# Mutating a two-helix minibinder against a banana 14-3-3 protein

The starting design was a 65-residue minibinder, two helices joined by a loop, lying against the helices of a 14-3-3 domain-containing protein from Musa acuminata subsp. malaccensis. All structures and binding outcomes here were computed, and none was measured.

Target: MAKLAEQVEHYKEMVEYMEKVVGAVGEGEELTVEDRNLLSITYKNVIVALHVSWRIVSFIKQKEGRRNHNHVVAIRDYRARIESKIDSIYGGILRLLDAHLILVAAAIDSKVFYLKMKGDYYRYLAEFKIGSERNLRPT

Starting binder: MTEEEEEEEEEEEEILLLIEYVAQGFLSSIREVLRSGVSSKNKRKLILQILRDMKEILEEILKEQ

Predicted starting complex, target first:
Amino acid sequence: MAKLAEQVEHYKEMVEYMEKVVGAVGEGEELTVEDRNLLSITYKNVIVALHVSWRIVSFIKQKEGRRNHNHVVAIRDYRARIESKIDSIYGGILRLLDAHLILVAAAIDSKVFYLKMKGDYYRYLAEFKIGSERNLRPT
Amino acid sequence: MTEEEEEEEEEEEEILLLIEYVAQGFLSSIREVLRSGVSSKNKRKLILQILRDMKEILEEILKEQ
Repeated sequence: MAKLAEQVEHYKEMVEYMEKVVGAVGEGEELTVEDRNLLSITYKNVIVALHVSWRIVSFIKQKEGRRNHNHVVAIRDYRARIESKIDSIYGGILRLLDAHLILVAAAIDSKVFYLKMKGDYYRYLAEFKIGSERNLRPT
Repeated sequence: MTEEEEEEEEEEEEILLLIEYVAQGFLSSIREVLRSGVSSKNKRKLILQILRDMKEILEEILKEQ
């Protein structure tokens, strides 16, 4: 659990860095091609890492639920914090796309890039919600 | 097979499935980096980061044995 917490903290730092990069761009100005690509891959990798962390904590929760109830409550609470962070990351990037990046995109390739990115994030979120609901309600 | 041996086999199968899920996630991240438009320098940096994270996480899972 300590190793996972260190990695989650690292991913927070990556997101904060990209938010500073976006914030440093003037109002109405577009990100450079390099920065929008970096934004896209950074958020995708953060999301993957959080999904992996969620799965590992879910495995630990199931294992500890057979042996020690007090430990399983703490693990469940930690998993809920990961889920909240996942929702926050998705909400943040989708809001940034809708409220800023798509609106200021002038070139066709910029609009296509951001619209594809938006669709990708909605798909990732839907896939995660389906998977996490199965673990919460196992059959 | 004894009851203890059956439980051990089930736990091992669960661990192997977890390892596969983790590996698929990190492979997906590597593929996204390779397909991205970022510079070759950034691609190399990001891939090395992913590999380090993958190694650390898989080692933790295997140590739980």

The binder's first helix laid Ile15, Leu18, Tyr21 and Val22 across target Val52, Arg55, Ile56 and Phe59. Its loop met target Glu34, Asn37 and Leu38, and its second helix hydrogen-bonded to target Gln7, His10 and Tyr11. Each trial mutated the incumbent, the best design up to that point.

## Trial 1: p.Glu14Pro/p.Ile15Gln/p.Glu60Ser

In the first helix, Glu14 grazed target Phe59, Gln62 and Arg66, and Ile15 rested on Phe59. Second-helix Glu60 lay against target Lys3. Benchmarked against the incumbent, the variant ranked far lower for predicted binding. It had no reliable pose. Proline may have distorted the helix, and glutamine offered a less hydrophobic partner for Phe59.

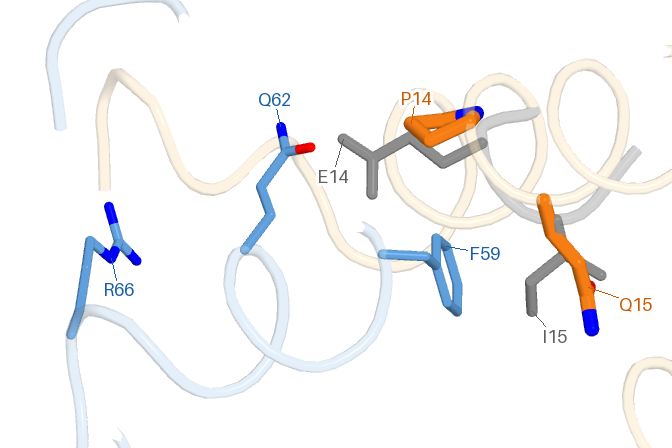
Binder p.Glu14Pro/p.Ile15Gln near target Phe59, Gln62 and Arg66, with old side chains gray, new ones orange and target residues blue. These views use one predicted model apiece and draw its polar contacts as dashes; the text goes by what most predictions agree on, which may be fewer bonds.

## Trial 2: p.Leu18Thr/p.Ile50Val/p.Glu56Phe

Leu18 nestled among target Arg55, Ile56 and Phe59. On the second helix, Ile50 brushed target Asn45 and Glu56 hydrogen-bonded to target Gln7. With these mutations, predicted binding went down. The placement was uncertain, but threonine was plausibly too small and polar to replace Leu18.

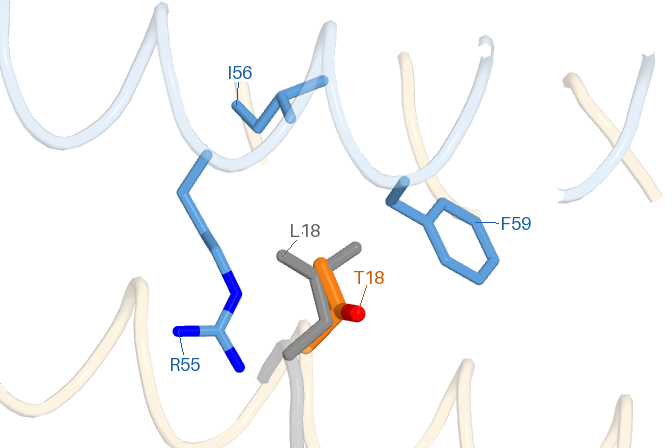
Binder p.Leu18Thr beside target Arg55, Ile56 and Phe59.

## Trial 3: p.Glu7Leu

Glu7, early in the first helix, had no lasting target contact. Here's what the mutation did: it raised predicted affinity, and the variant became the incumbent. Leu7 leaned on target Arg67, binder Glu11 gained a salt bridge to that arginine, and binder Asn42 met target Leu38. Leucine probably covered the arginine's hydrocarbon stem, leaving its charged tip available.

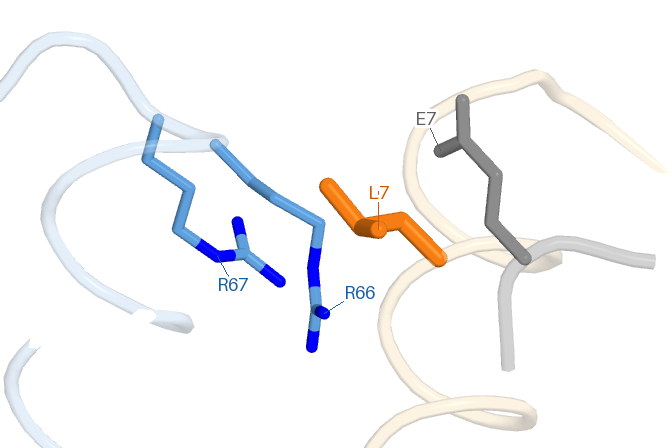
Binder p.Glu7Leu near target Arg66 and Arg67.

## Trial 4: p.Glu11Gln

First-helix Glu11 lay against target Lys63 and formed salt bridges with Arg66 and Arg67. Against the incumbent, the variant ranked lower for predicted binding. Gln11 only skimmed Arg66, and binder Leu7 lost Arg67. Glutamine is nearly glutamate's size, so the missing charge was the likely cause.

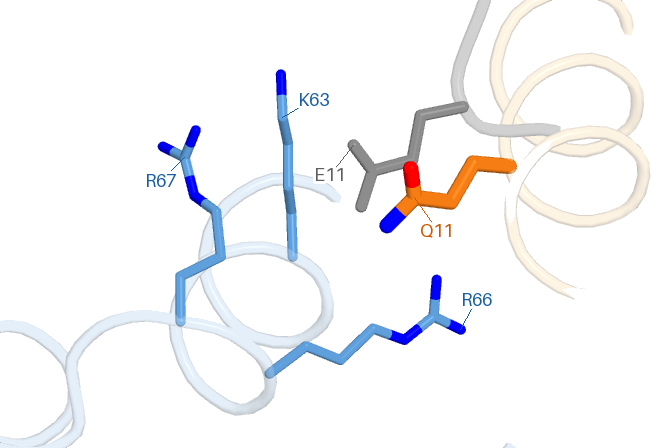
Binder p.Glu11Gln facing target Lys63, Arg66 and Arg67.

## Trial 5: p.Val22Phe/p.Glu32Asp/p.Gln49Phe

Val22 touched target Val52 and Ile56, Glu32 paired with target Lys44, and second-helix Gln49 grazed target His10 and Met14. Making these mutations sent modelled binding down. Asp32 kept the salt bridge and Phe49 settled on Met14, but Phe22 held only Val52. Binder Leu7, Val33 and Gly37 lost contacts while others appeared, suggesting that the added bulk shifted the fit.

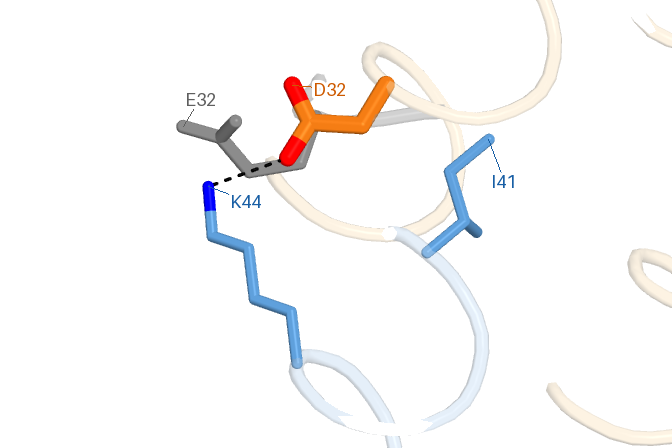
Binder p.Glu32Asp with target Ile41 and Lys44.

## Trial 6: p.Glu11Asp/p.Asp53Ala/p.Lys63Glu

Glu11 bridged target Arg66 and Arg67, while second-helix Asp53 hydrogen-bonded to target Tyr11. The binder's own Lys63 had no regular partner. The combination lowered predicted affinity. Asp11 paired only with Arg66, Ala53 lost the hydrogen bond, and Glu63 stayed unengaged. Binder Leu7 and Glu14 also lost their arginine contacts. Aspartate may have been too short to span both arginines.

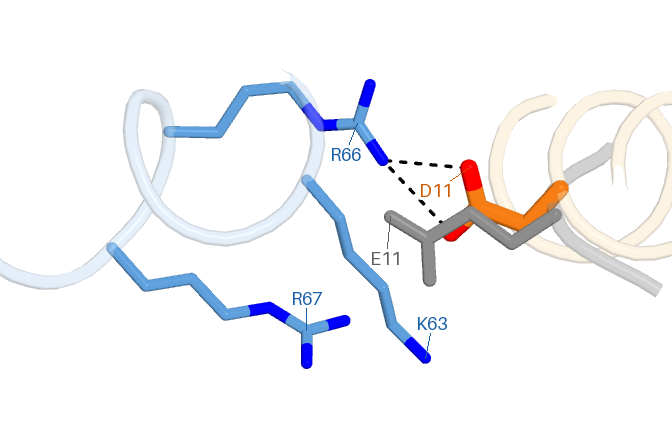
Binder p.Glu11Asp facing target Lys63, Arg66 and Arg67.

## Trial 7: p.Glu10Ile/p.Val38Ile/p.Ile57His

First-helix Glu10 had no consistent contact, loop Val38 sat on target Asn37 and Leu38, and second-helix Ile57 just reached target Val52 and Ile56. Benchmarked against the incumbent, the variant ranked far higher for predicted binding and replaced it.

His57 pressed against Val52 and Ile56 while hydrogen-bonding to target Ser53 and the Ala49 backbone. Ile38 met target Glu34 and Asn37, Ile10 brushed target Arg66, and binder Phe26 gained target Ala49 and Val52. Histidine's polar ring seemed suited to a partly polar, partly greasy site, though no trial isolated it.

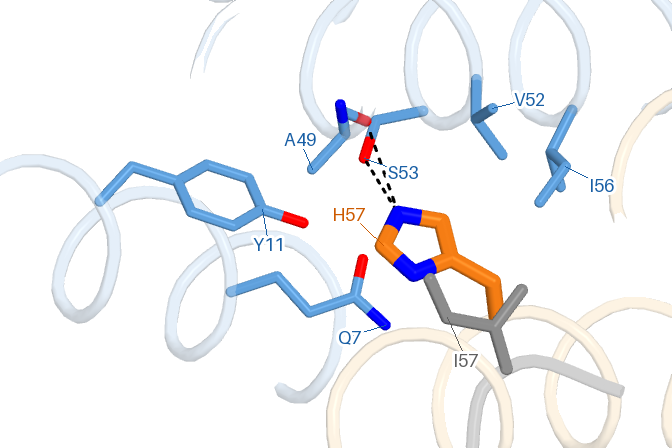
Binder p.Ile57His among target Gln7, Tyr11, Ala49, Val52, Ser53 and Ile56.

## Trial 8: p.Glu11Arg/p.Ile15Tyr/p.Asn42Tyr

Glu11 engaged target Lys63, Arg66 and Arg67, Ile15 touched target Phe59, and second-helix Asn42 hydrogen-bonded to target Glu34. With these mutations, predicted binding fell sharply. No dependable pose emerged. Arg11 would have faced like charges, and the tyrosines may have crowded the interface.

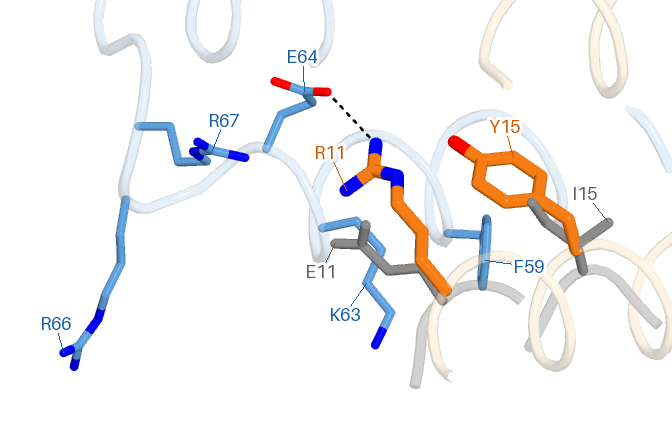
Binder p.Glu11Arg/p.Ile15Tyr near target Phe59, Lys63, Arg66 and Arg67.

## Trial 9: p.Glu14Tyr/p.Ile38Val/p.Glu64Asp

Glu14 now lay on target Phe59 and paired with Arg66. Ile38 touched target Glu34 and Asn37, and binder Glu64, near the C-terminus, contacted target Ile60 and Lys63. These mutations greatly lowered expected affinity. The pose was unresolved. Losing the Glu14 salt bridge was one plausible cause, alongside two shortened side chains.

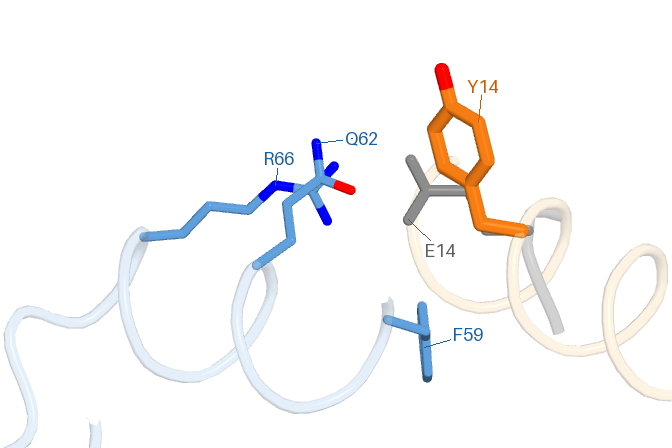
Binder p.Glu14Tyr, overlaid on the earlier pose, near target Phe59, Gln62 and Arg66.

## Trial 10: p.Glu4Trp/p.Val33Ile/p.Lys63Glu

Near the N-terminus, Glu4 paired with target Arg67. Val33 grazed target Ile41 and Asn45, and binder Lys63 was unengaged. Compared with the incumbent, the variant ranked lower for predicted binding. Ile33 sat more firmly on Ile41, but neither Trp4 nor Glu63 found a partner. The lost salt bridge may have outweighed the extra packing.

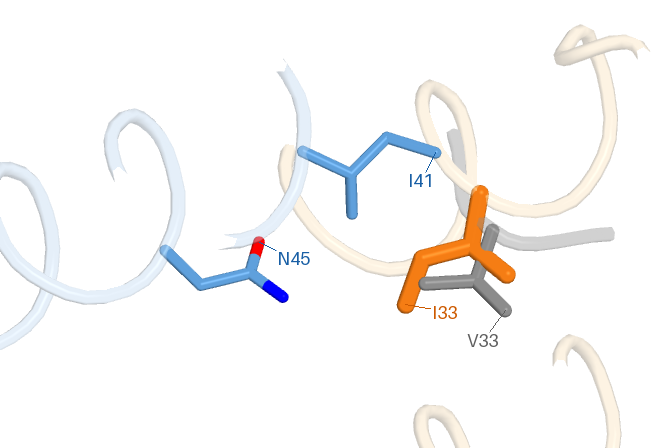
Binder p.Val33Ile beside target Ile41 and Asn45.

## Trial 11: p.Glu14Pro/p.Asp53Glu/p.Lys63Arg

Glu14 contacted target Phe59 and Arg66, Asp53 lightly touched target Tyr11, and binder Lys63 remained free. With these changes, computed binding went down steeply. Pro14 kept Phe59 but lost the salt bridge, Glu53 made only glancing contacts, and Arg63 approached the like-charged target Lys3. Binder Glu4 and Glu11 each lost a salt bridge too, perhaps because proline disturbed their helix.

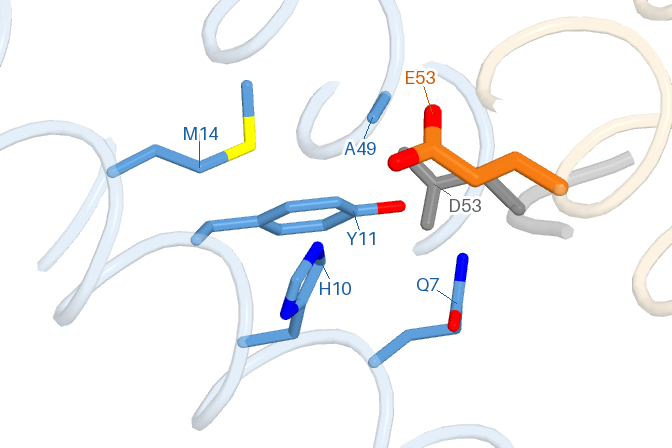
Binder p.Asp53Glu near target Gln7, His10, Tyr11, Met14 and Ala49.

## Trial 12: p.Glu4Asp/p.Ser29Ala/p.Lys63Glu

Glu4 paired with target Arg67, first-helix Ser29 hydrogen-bonded to target Asn45, and binder Lys63 had no stable contact. The set cut predicted affinity substantially. The variant could not be placed reliably. Alanine lacks serine's hydroxyl, and Asp4 may have fallen short of Arg67.

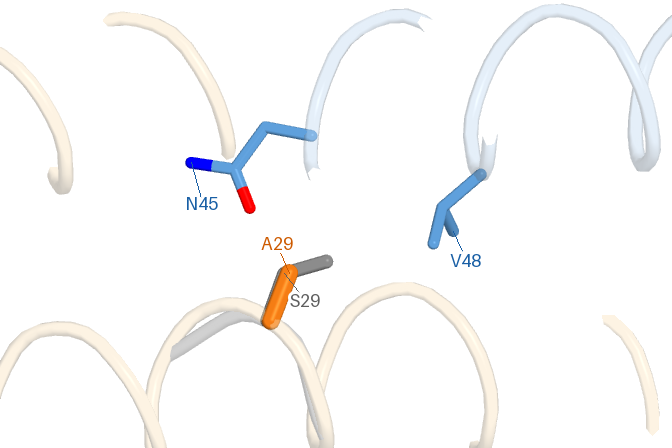
Binder p.Ser29Ala, overlaid on the earlier pose, near target Asn45 and Val48.

## Trial 13: p.Glu11Ala/p.Asp53Glu/p.Lys63Arg

Glu11 held both target arginines, Arg66 and Arg67, while Asp53 skimmed target Tyr11 and binder Lys63 had no partner. The variant ranked far below the incumbent for predicted binding. No trustworthy pose resulted. Alanine removed Glu11's charge, although the other two mutations had also featured in a large predicted loss in trial 11.

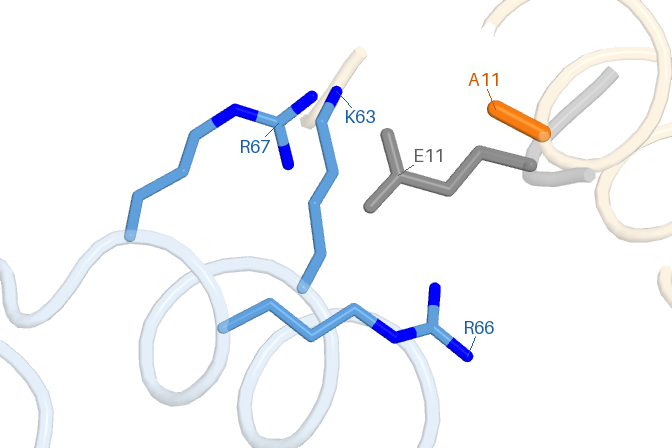
Binder p.Glu11Ala, overlaid on the earlier pose, facing target Lys63, Arg66 and Arg67.

## Trial 14: p.Phe26His/p.Gln49Asn/p.Glu56Thr

First-helix Phe26 covered target Ala49 and Val52, Gln49 rested on target Met14, and Glu56 brushed target Gln7. With these mutations, predicted binding went up, giving a new incumbent. His26 and Asn49 made only light contacts, while Thr56 met target Lys3. Binder Asp53 and His57 both engaged Gln7, and Val33 regained target Ile41. Smaller side chains may have let the second helix seat better.

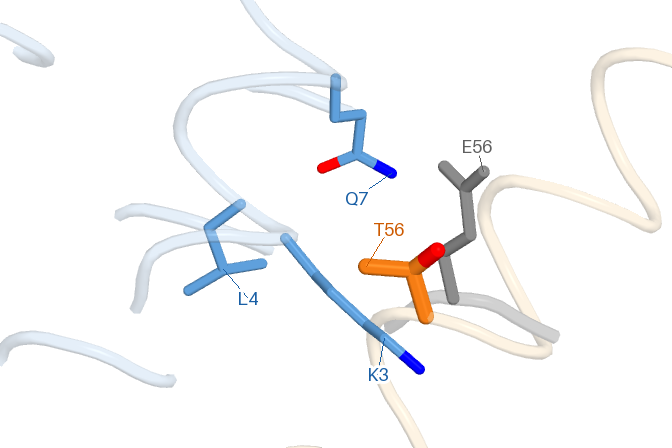
Binder p.Glu56Thr near target Lys3, Leu4 and Gln7.

## Trial 15: p.Asn42Asp

Asn42 hydrogen-bonded to target Glu34 and touched Leu38. The mutation left predicted affinity about unchanged, and the incumbent stayed. Asp42 kept Leu38 but put a negative charge near Glu34, and binder Ser39 lost a hydrogen bond there. The contacts did not explain why this cost so little.

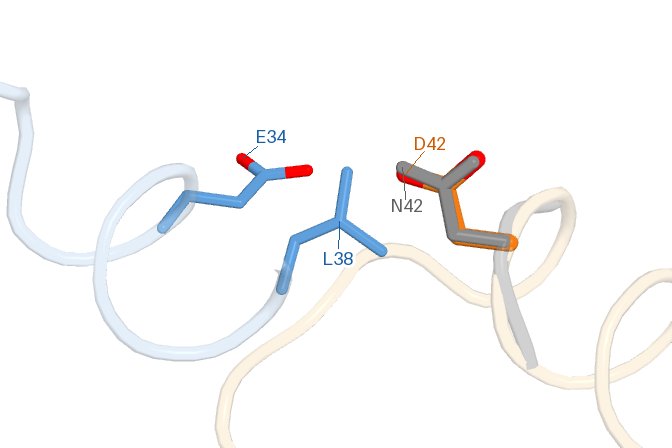
Binder p.Asn42Asp beside target Glu34 and Leu38.

## Trial 16: p.Leu18Tyr/p.Ile50Glu/p.Asp53Ser

Leu18 sat among target Arg55, Ile56 and Phe59, Ile50 rested on target Asn45, and Asp53 hydrogen-bonded to target Gln7 and Tyr11. Benchmarked against the incumbent, the variant ranked far lower for predicted binding. Tyr18 and Glu50 made only faint contacts, Ser53 kept just Tyr11, and binder Glu4 and Glu14 lost their salt bridges. Tyrosine may have fitted poorly enough to displace the first helix.

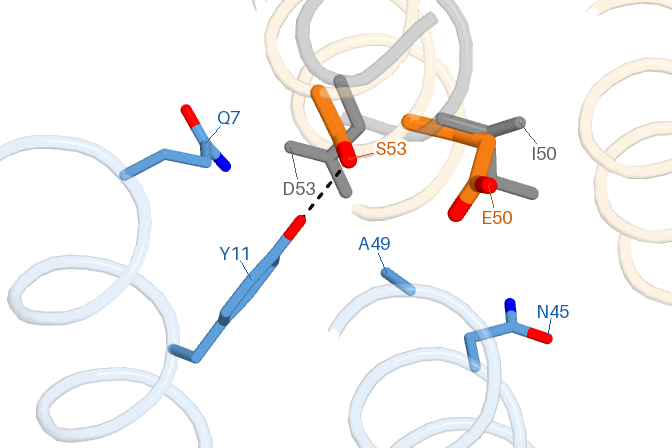
Binder p.Asp53Ser/p.Ile50Glu near target Gln7, Tyr11, Asn45 and Ala49.

## The final design and what the target wants

The best design came from trial 14 and carried p.Glu7Leu/p.Glu10Ile/p.Phe26His/p.Val38Ile/p.Gln49Asn/p.Glu56Thr/p.Ile57His. It ranked far above the start for predicted binding, with a confidently modelled interface.

Final binder: MTEEEELEEIEEEEILLLIEYVAQGHLSSIREVLRSGISSKNKRKLILNILRDMKTHLEEILKEQ

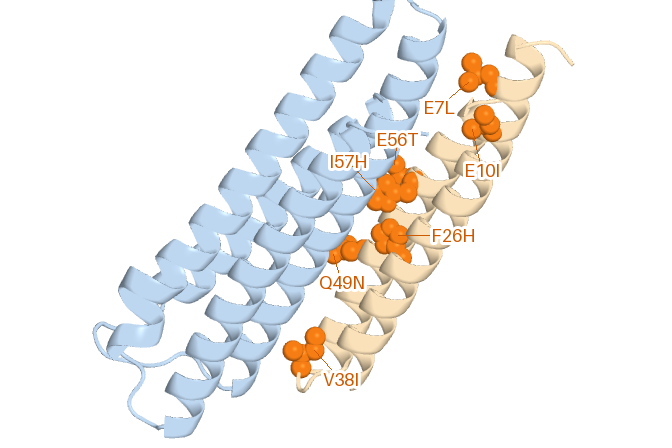
The final complex, with the target pale blue, the binder pale orange and side chains that differ from the start as orange spheres.

The predictions favored glutamates at binder positions 4, 11 and 14, facing target Arg66 and Arg67, with a leucine alongside at 7. Only Leu7 and Glu11 were supported by single mutations, so the remaining preferences were more tentative.

Target Val52, Ile56 and Phe59 suited medium aliphatic side chains at binder 15, 18 and 22. His57 combined packing with hydrogen bonds to target Gln7 and Ser53, and Asp53 bonded to target Gln7 and Tyr11. Ile38 held the loop against target Glu34, Asn37 and Leu38, while position 42 tolerated asparagine or aspartate.

The predictions argued against neutralizing, reversing or shortening the first helix's interface glutamates, putting proline at 14, placing aromatic or polar residues at 15 or 18, and enlarging Val22 to phenylalanine.